Shaping a minibinder for mycothiol acetyltransferase

A phenylalanine on a loop between two strands marks one edge of this site on bacterial mycothiol acetyltransferase. The rest mixes aromatic side chains with charged ones, and it faces a helical minibinder of 70 residues. All structures here are computed, and every outcome comes from comparing predicted interfaces, with nothing measured.

Target: MLIRPAGTGDELGVATVHVRSWQAAYRGLLPDAYLDGLRPEDRAAGYNFGTSDPERIRPIVAVDGDTVRGFAAFGPSRDNTDGTDGELYAIYVHPGHWGGGYGRALITEARRLLAQRYQQAILWVLVGNDQARRFYLADGWADEGTRRTDEMFGVTVDETRFRRTLR

Starting binder: DLKEEFLALLRKLNFLEIFFFRLLLREVKKIKNKEDFEEFLEEMESYRDYFSPKAFELVRKFLIKIFEER

The predicted pose of the binder on its target:
């Protein structure tokens, strides 16, 4: 497997991993008809990984030959205004390839890249997602106990904040 | 119905756009008067580059509708 920045042509692969991960992870939180109707093509249209624009967030991808198996996106934390913290915005591995080491490789590279600019990073994880919580704890993140709850038109997303020293 | 509009919008957004859309939703829910909402819309322009142009306008229109219909 190879970990690299996303580039031109990876847009559909990233969108596919995102859609399949949502279809697996959000059962019971989002309507089945909505999840089953998600199409990678609809979400791929908003990406432009071929841009040289430094303001664009570009994920890293885990690839196996020509196939994207996972991705991670990260950048400055939105939880503080002084610019001292990084944040892991998203990490997804295609559900059919969980346990293959892709998640560990992705988060290891994300931490290395974040450490170039930040001493610490945060992430938010859904309360009740025990698999994700165990994954982050094993990677050295700690549950801060800080909670947030988004109420979105009958959908409740309850999350806790994790933190890790990077350097 | 706002729920159906919300889900239809979520279908069209990529993972980064959803991340920032959720952030903006949290902020707009704290706003109680029109003056603060107008300031919010000005501040929202700093997020434009995280969205495609079409997605930004759809999100902006939805946030205006939420504020006006409450």
């Amino acid at each position: 497997m190879l970990i690299r920045p996303a580039g031109t042509g990876d847009e559909l692969g990233v969108a596919t991993v995102h859609v399949r991960s949502w279809q697996a992870a959000y059962r019971g939180l989002l309507p089945d008809a909505y999840l089953d109707g998600l199409r990678p093509e609809d979400r791929a249209a908003g990406y432009n990984f071929g841009t040289s624009d430094p303001e664009r967030i570009r994920p890293i991808v885990a690839v196996d030959g020509d196939t994207v198996r996972g991705f991670a996106a990260f950048g400055p934390s939105r939880d503080n205004t002084d610019g001292t913290d990084g944040e892991l915005y998203a990490i997804y591995v295609h559900p059919g390839h969980w346990g293959g080491g892709y998640g560990r490789a992705l988060i290891t590279e994300a931490r290395r890249l974040l450490a170039q600019r930040y001493q610490q990073a945060i992430l938010w994880v859904l309360v009740g997602n025990d698999q994700a919580r165990r994954f982050y704890l094993a990677d050295g993140w700690a549950d801060e106990g800080t909670r947030r709850t988004d109420e979105m038109f009958g959908v409740t997303v309850d999350e806790t904040r994790f933190r890790r020293t990077l350097r | 119905d706002l729920k159906e509009e919300f889900l239809a919008l979520l279908r069209k957004l990529n993972f980064l756009e959803i991340f920032f859309f959720r952030l903006l939703l949290r902020e707009v829910k704290k706003i109680k008067n029109k003056e603060d909402f107008e300031e919010f819309l000005e501040e929202m322009e700093s997020y434009r580059d995280y969205f495609s142009p079409k997605a930004f306008e759809l999100v902006r229109k939805f946030l205006i509708k939420i504020f006006e219909e409450r």

Each mutant is compared with the parent sequence, meaning the best design so far. Residues belong to the binder unless marked as the target's.

Problem: Classify the predicted effect of R26Y on binding as increased, decreased, or unchanged.

Solution: Greatly decreased. Arg26, on helix 2, forms a salt bridge with target Asp150 and lies against target Arg148 despite their like charges. With tyrosine, the binder has no reliable placement. Losing the charge pair is a plausible cause.

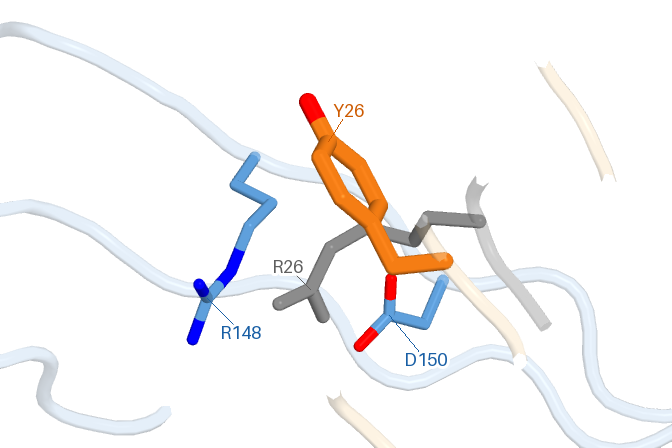
R26Y beside target Arg148 and Asp150, with the old side chain gray, the new one orange and the target's residues blue. Each close-up shows one of several predicted models, with close polar atoms joined by dashes; the text counts only contacts that most of the models share.

Problem: Where is the R11M/R26Y mutant predicted to land relative to the parent sequence?

Solution: Below it. On helix 1, Arg11 pairs with target Asp42 and hydrogen-bonds to the backbone of target Gly37. Methionine gives up both, resting against target Tyr34 and Gly37. Tyr26 only grazes target Asp150, which pairs with Lys29 instead. That replacement might explain the milder setback than with R26Y alone.

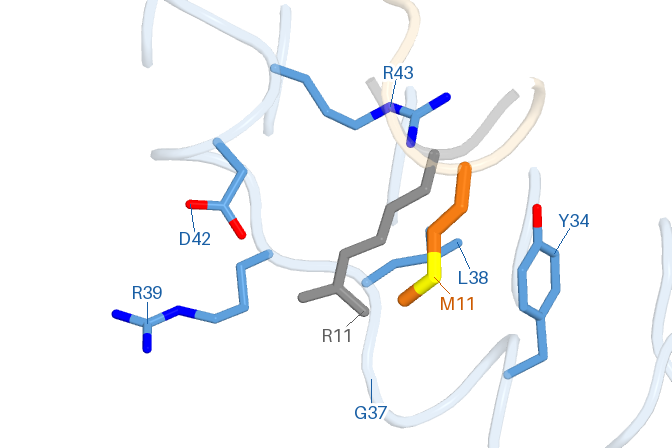
R11M with target Tyr34, Gly37, Asp42 and Arg43.

Problem: Sort D49A into one of three predicted bins: stronger binder, weaker binder, or no change.

Solution: No change. Asp49, on helix 3, hardly reaches target Arg56. Alanine makes a backbone hydrogen bond to that residue without appreciable benefit, so the parent sequence stays.

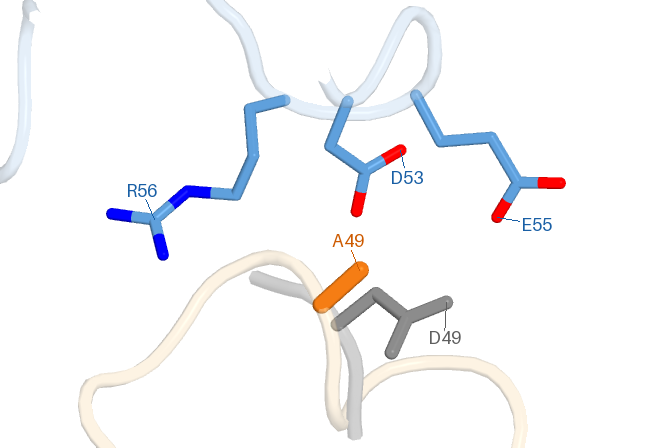
D49A near target Asp53, Glu55 and Arg56.

Problem: Where does the L7F mutant stand against the parent sequence in predicted binding?

Solution: Ahead of it. Leu7, on helix 1, touches target Pro31 and Tyr34. Phenylalanine keeps both and extends to target Val155, while Leu10 gains a backbone hydrogen bond to target Tyr34. The larger ring probably covers this hydrophobic patch more fully. L7F joins the parent sequence.

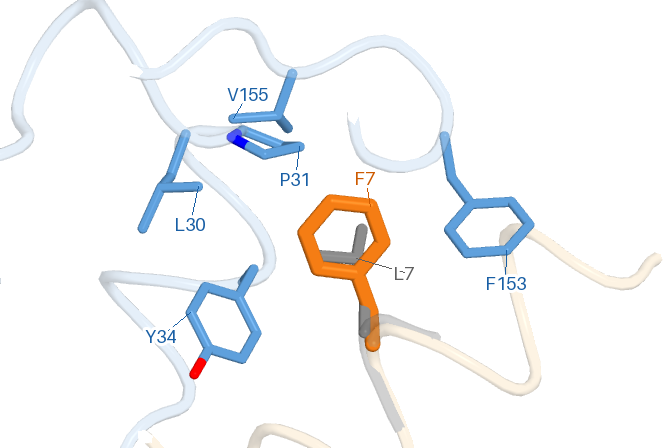
L7F with target Pro31, Tyr34 and Val155.

Problem: Is the F6M/F7I mutant predicted to be a stronger or weaker binder than the parent sequence?

Solution: Weaker. Phe6 contacts target Met152 and Phe153, whereas methionine keeps only Met152. Ile7 leaves the patch that Phe7 covers and meets target Phe153, which loses touch with Leu2 and Lys3. The rings seem to seat helix 1 better, though their contributions cannot be separated.

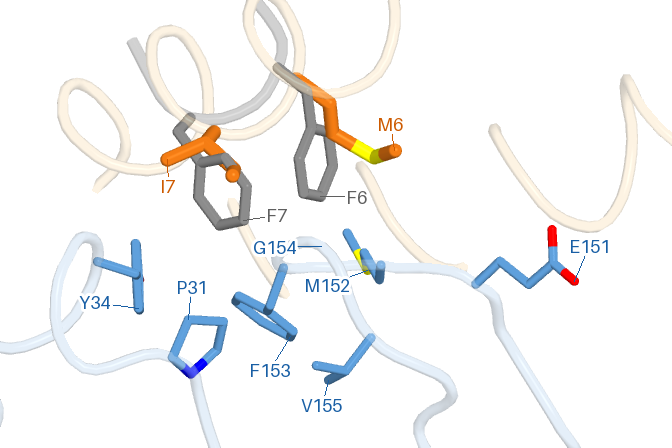
F6M/F7I with target Pro31, Tyr34, Met152, Phe153 and Val155.

Problem: Is predicted binding increased, decreased, or unchanged by L2V?

Solution: Unchanged. Leucine and valine both reach target Phe153 from the start of helix 1, suggesting that a smaller hydrophobic group suffices. Leu2 stays.

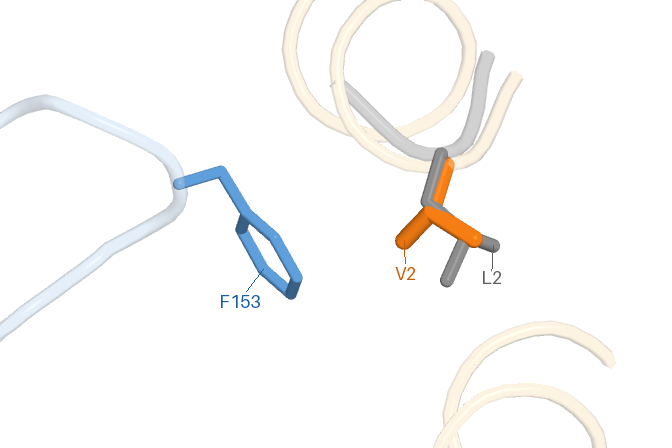
L2V beside target Phe153.

Problem: Where does E17M land relative to the parent sequence in the predictions?

Solution: Below it. Glu17, on helix 2, just brushes target Gly46, and methionine settles against it. However, Phe15 loses target Pro59, Leu16 loses target Ile57, and Phe19 exchanges target Glu87 for Arg78. The new contact may shift the helix at its neighbours' expense.

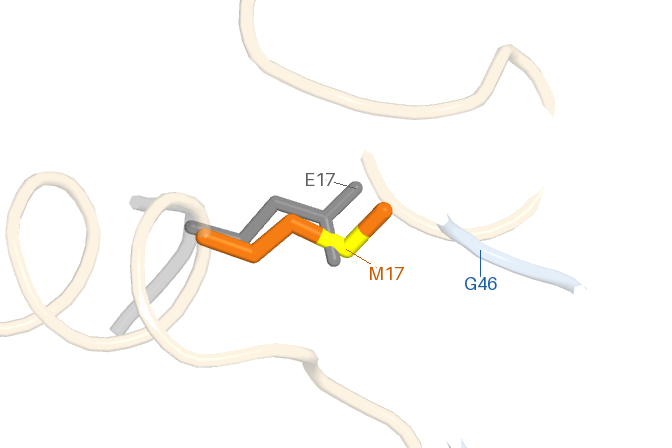
E17M beside target Gly46.

Problem: Which predicted bin fits L10K/Y50H: stronger binder, weaker binder, or no change?

Solution: Much weaker binder. Leu10 leans on target Tyr34 and makes backbone hydrogen bonds to it and target Arg43, while Tyr50 touches target Ile57. The mutant yields no dependable complex. Putting a charge into hydrophobic packing could be costly, but neither substitution is tested alone.

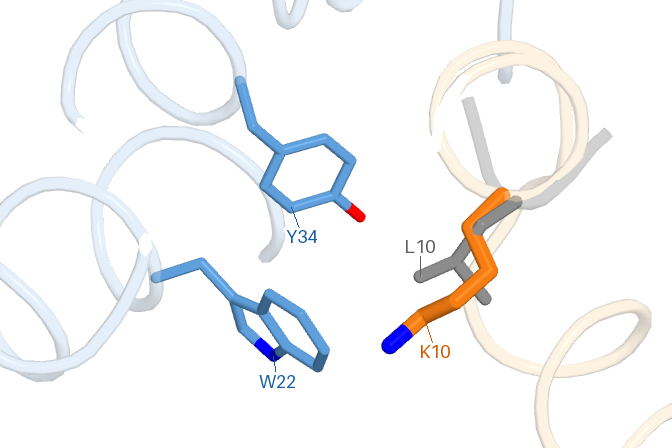
L10K with target Trp22 and Tyr34.

Problem: Where does F62Y stand relative to the parent sequence in modelled binding?

Solution: Behind it. Either ring contacts target Phe153 from helix 4. With tyrosine, though, Ile66 loses that residue, and the contacts that arrived with L7F disappear. The added hydroxyl may disturb this hydrophobic cluster.

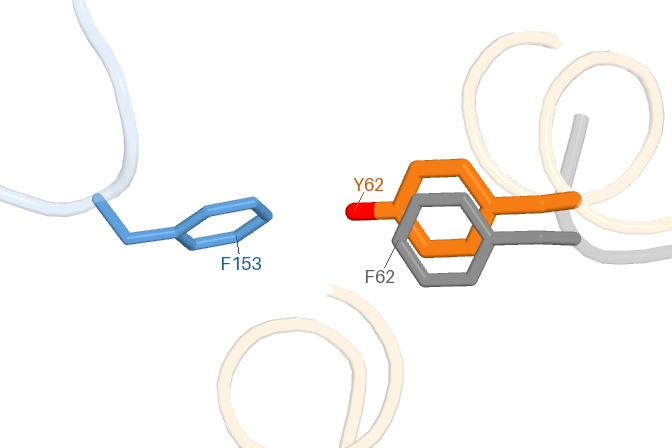
F62Y beside target Phe153.

Problem: Is F6V/N14V expected to bind more strongly or more weakly than the parent sequence?

Solution: Far more weakly. Phe6 covers target Met152 and Phe153. Asn14, in the loop before helix 2, touches target Tyr47 and hydrogen-bonds to the backbone of target Gly46. The mutant cannot be placed with confidence. Valine has neither the ring's reach nor the amide's polarity, and either loss could matter.

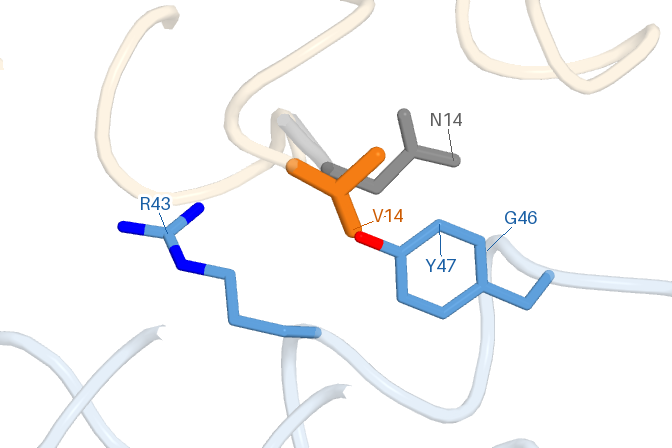
N14V with target Arg43, Gly46 and Tyr47.

Problem: Classify the computed effect of F15A on binding as increased, decreased, or unchanged.

Solution: Increased. Phe15, at the start of helix 2, occupies a pocket lined by target Val14, His18, Tyr47, Pro59, Phe71, Ala73 and Ala90. Alanine retains only target His18 and Phe71. Lost contacts do not explain a gain, though the ring may have been too tight a fit. F15A is carried forward.

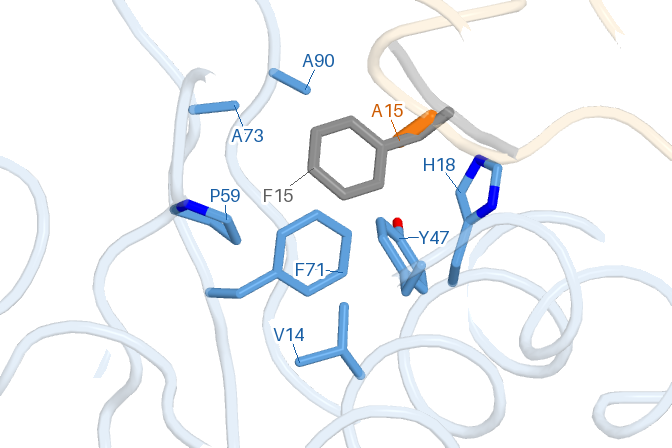
F15A among target Val14, His18, Tyr47, Pro59, Phe71, Ala73 and Ala90.

Problem: Where is R11L predicted to land relative to the parent sequence?

Solution: Far below it. Arg11 now touches target Leu38 and still hydrogen-bonds to the backbone of target Gly37. Leucine nestles against target Tyr34, Gly37 and Leu38 but cannot supply that bond, and Phe7 loses target Val155. Hydrophobic contact appears a poor replacement for arginine's polar tip.

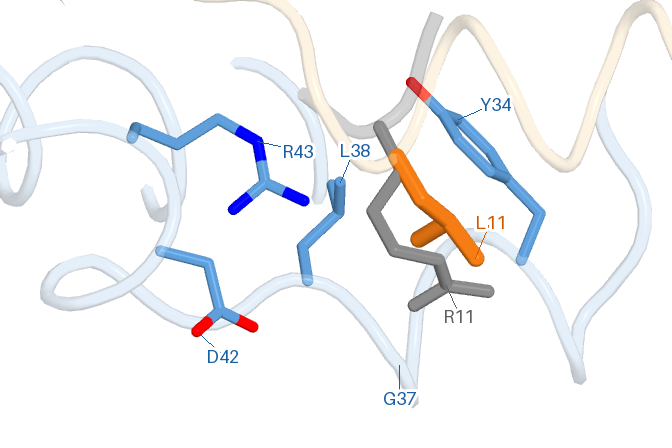
R11L with target Tyr34, Gly37, Leu38, Asp42 and Arg43.

Problem: Sort R11G/N14G by prediction: stronger binder, weaker binder, or no change.

Solution: Weaker binder. The glycines barely meet the target, giving up Arg11's bond to target Gly37 and Asn14's contact with target Tyr47. Added flexibility may also contribute. The contacts do not explain why this costs less than R11L.

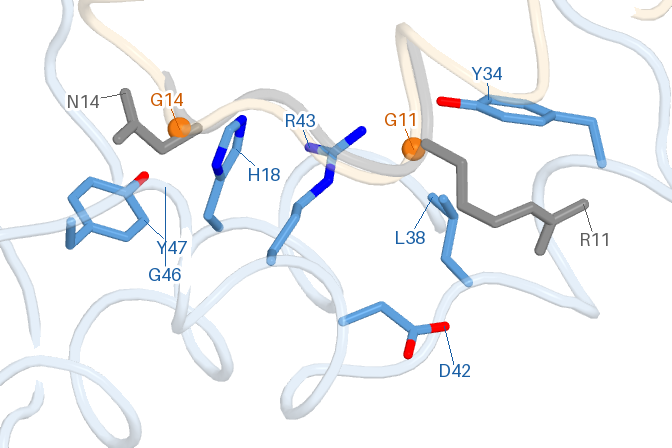
R11G/N14G with target Tyr34, Leu38, Arg43, Gly46 and Tyr47.

Problem: Would you please tell me where F19V stands against the parent sequence in predicted binding?

Solution: Level with it. Phe19, on helix 2, lies against target Glu87 and Tyr89. Valine keeps Tyr89 and trades Glu87 for target Arg78, with which it also makes a backbone hydrogen bond. The exchange seems even, and Phe19 stays.

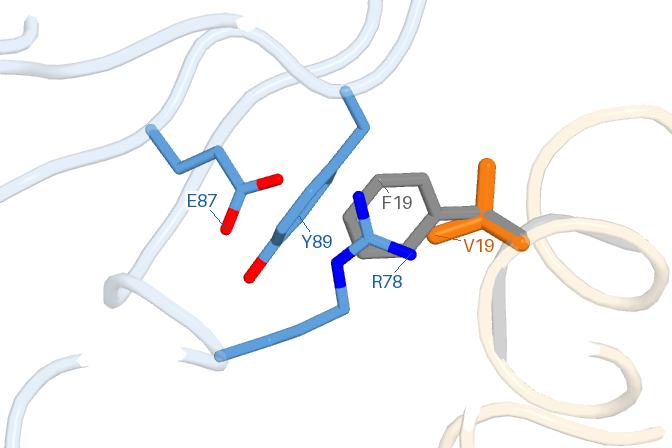
F19V with target Arg78, Glu87 and Tyr89.

Problem: Is the D49A/Y50Q mutant predicted to be a stronger or weaker binder than the parent sequence?

Solution: Stronger. Asp49 sits near the like charge of target Asp53. Alanine removes that pairing, touches target Glu55 and makes a backbone hydrogen bond to target Arg56. Gln50 gives up tyrosine's hydrogen bond to target Arg78, stays against target Ile57, and bonds to the backbone of target Glu55 and Ile57. D49A alone was neutral earlier, which points toward glutamine, but the parent has since changed and Y50Q is not isolated. Both are carried forward.

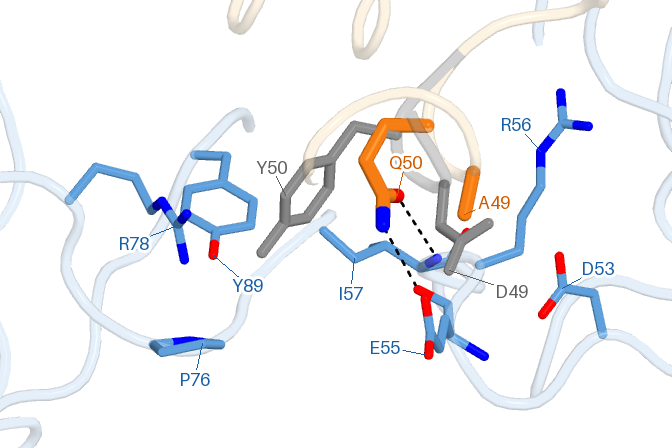
D49A/Y50Q with target Asp53, Glu55, Arg56, Ile57 and Arg78.

Problem: In this parent sequence, does F19V leave predicted binding increased, decreased, or unchanged?

Solution: Unchanged. Valine keeps target Arg78 and Tyr89, loses target Glu87, and again adds a backbone hydrogen bond to Arg78. The ring seems dispensable, although the parent sequence retains it.

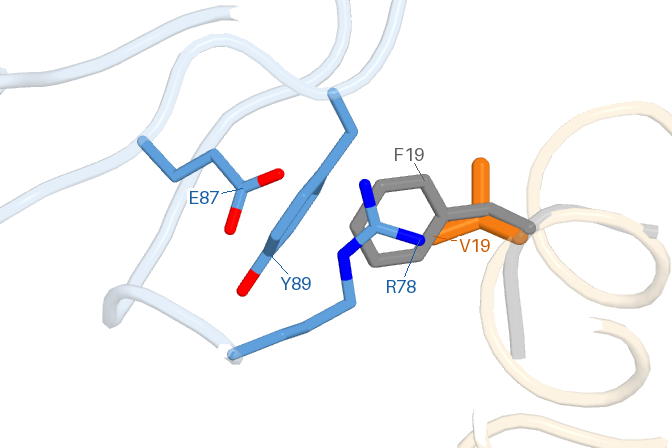
F19V beside target Arg78, Glu87 and Tyr89.

Problem: Where does the Q50E mutant land relative to the parent sequence, as computed?

Solution: Below it. Glutamate still touches target Ile57 and gains a salt bridge with target Arg78, but loses the backbone bonds to target Glu55 and Ile57. Glutamine's amide can donate hydrogen bonds and a carboxylate cannot, which probably outweighs the new charge pair.

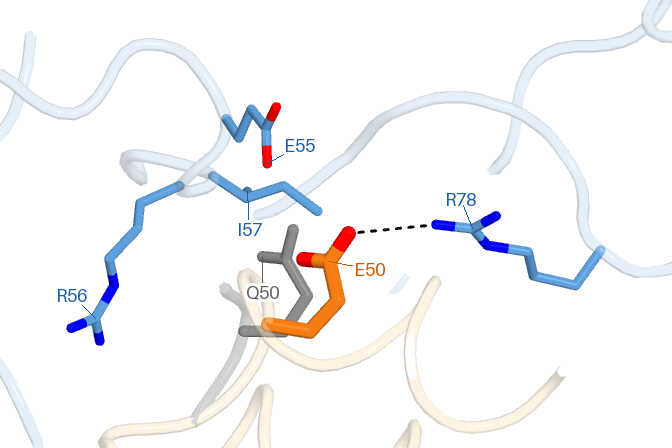
Q50E with target Glu55, Ile57 and Arg78.

Problem: Place L63F in a predicted bin: stronger binder, weaker binder, or no change.

Solution: No change. Neither side chain at this helix 4 position makes lasting contact with the target. Leu25 picks up target Phe153 without evident benefit, and Leu63 stays.

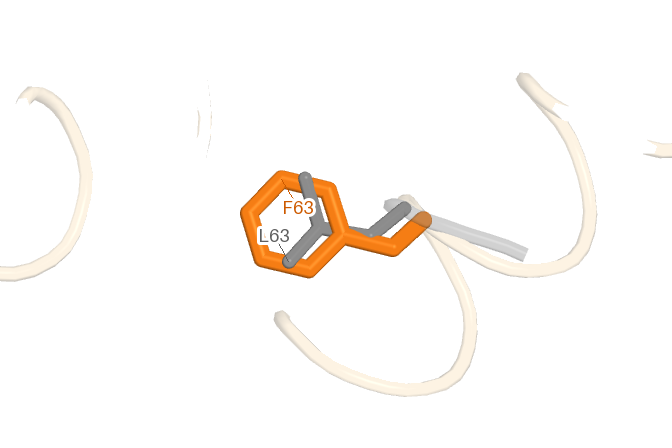
L63F, with no target residue near enough to be drawn.

Problem: Where does F19V/L23H stand relative to the parent sequence in expected binding?

Solution: Level with it. Val19 keeps target Tyr89, loses target Glu87 and meets target Arg78 through a backbone hydrogen bond. Further along helix 2, histidine rests against that arginine as Leu23 does, so this spot seems to tolerate polarity. Neither substitution is kept.

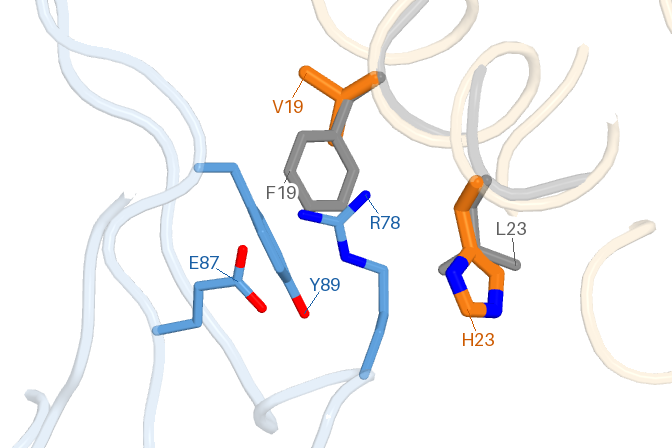
F19V/L23H with target Arg78, Glu87 and Tyr89.

The best design overall carries L7F/F15A/D49A/Y50Q. It is predicted to bind far better than the starting binder, with a confidently modelled interface.

Final binder: DLKEEFFALLRKLNALEIFFFRLLLREVKKIKNKEDFEEFLEEMESYRAQFSPKAFELVRKFLIKIFEER

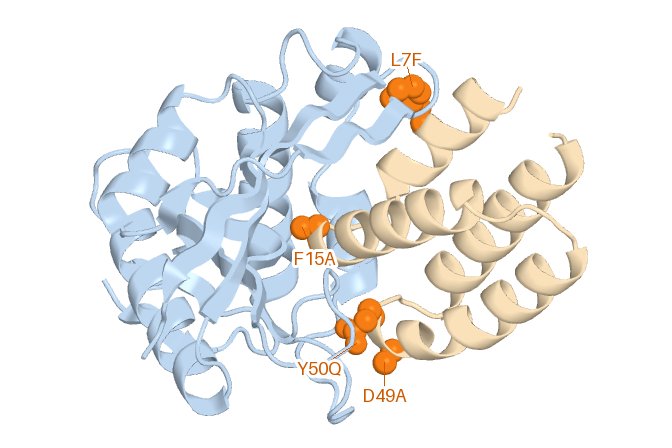
The final complex, with the target pale blue, the binder pale orange and the side chains that differ from the start as orange spheres.

For this target, the predictions favor aromatic cover along one edge: Phe7 over target Pro31, Tyr34 and Val155, with Phe6 and Phe62 around target Phe153. They favor keeping Leu10 and Asn14, although the evidence for these and Phe6 comes only from paired substitutions. Position 15 does better with alanine than with phenylalanine, despite the pocket around it.

The polar preferences are arginine at 26 beside target Asp150, arginine at 11, and glutamine at 50 bonding to the backbone of target Glu55 and Ile57, accompanied by Ala49. Arg11's contacts vary between models and are not steady in the final one, yet every mutant replacing it falls behind. Positions 2, 19, 23 and 63 tolerate the alternatives tried. The predictions argue against tyrosine at 26 or 62, leucine at 11, methionine at 17 and glutamate at 50, even where the new side chain gains a contact.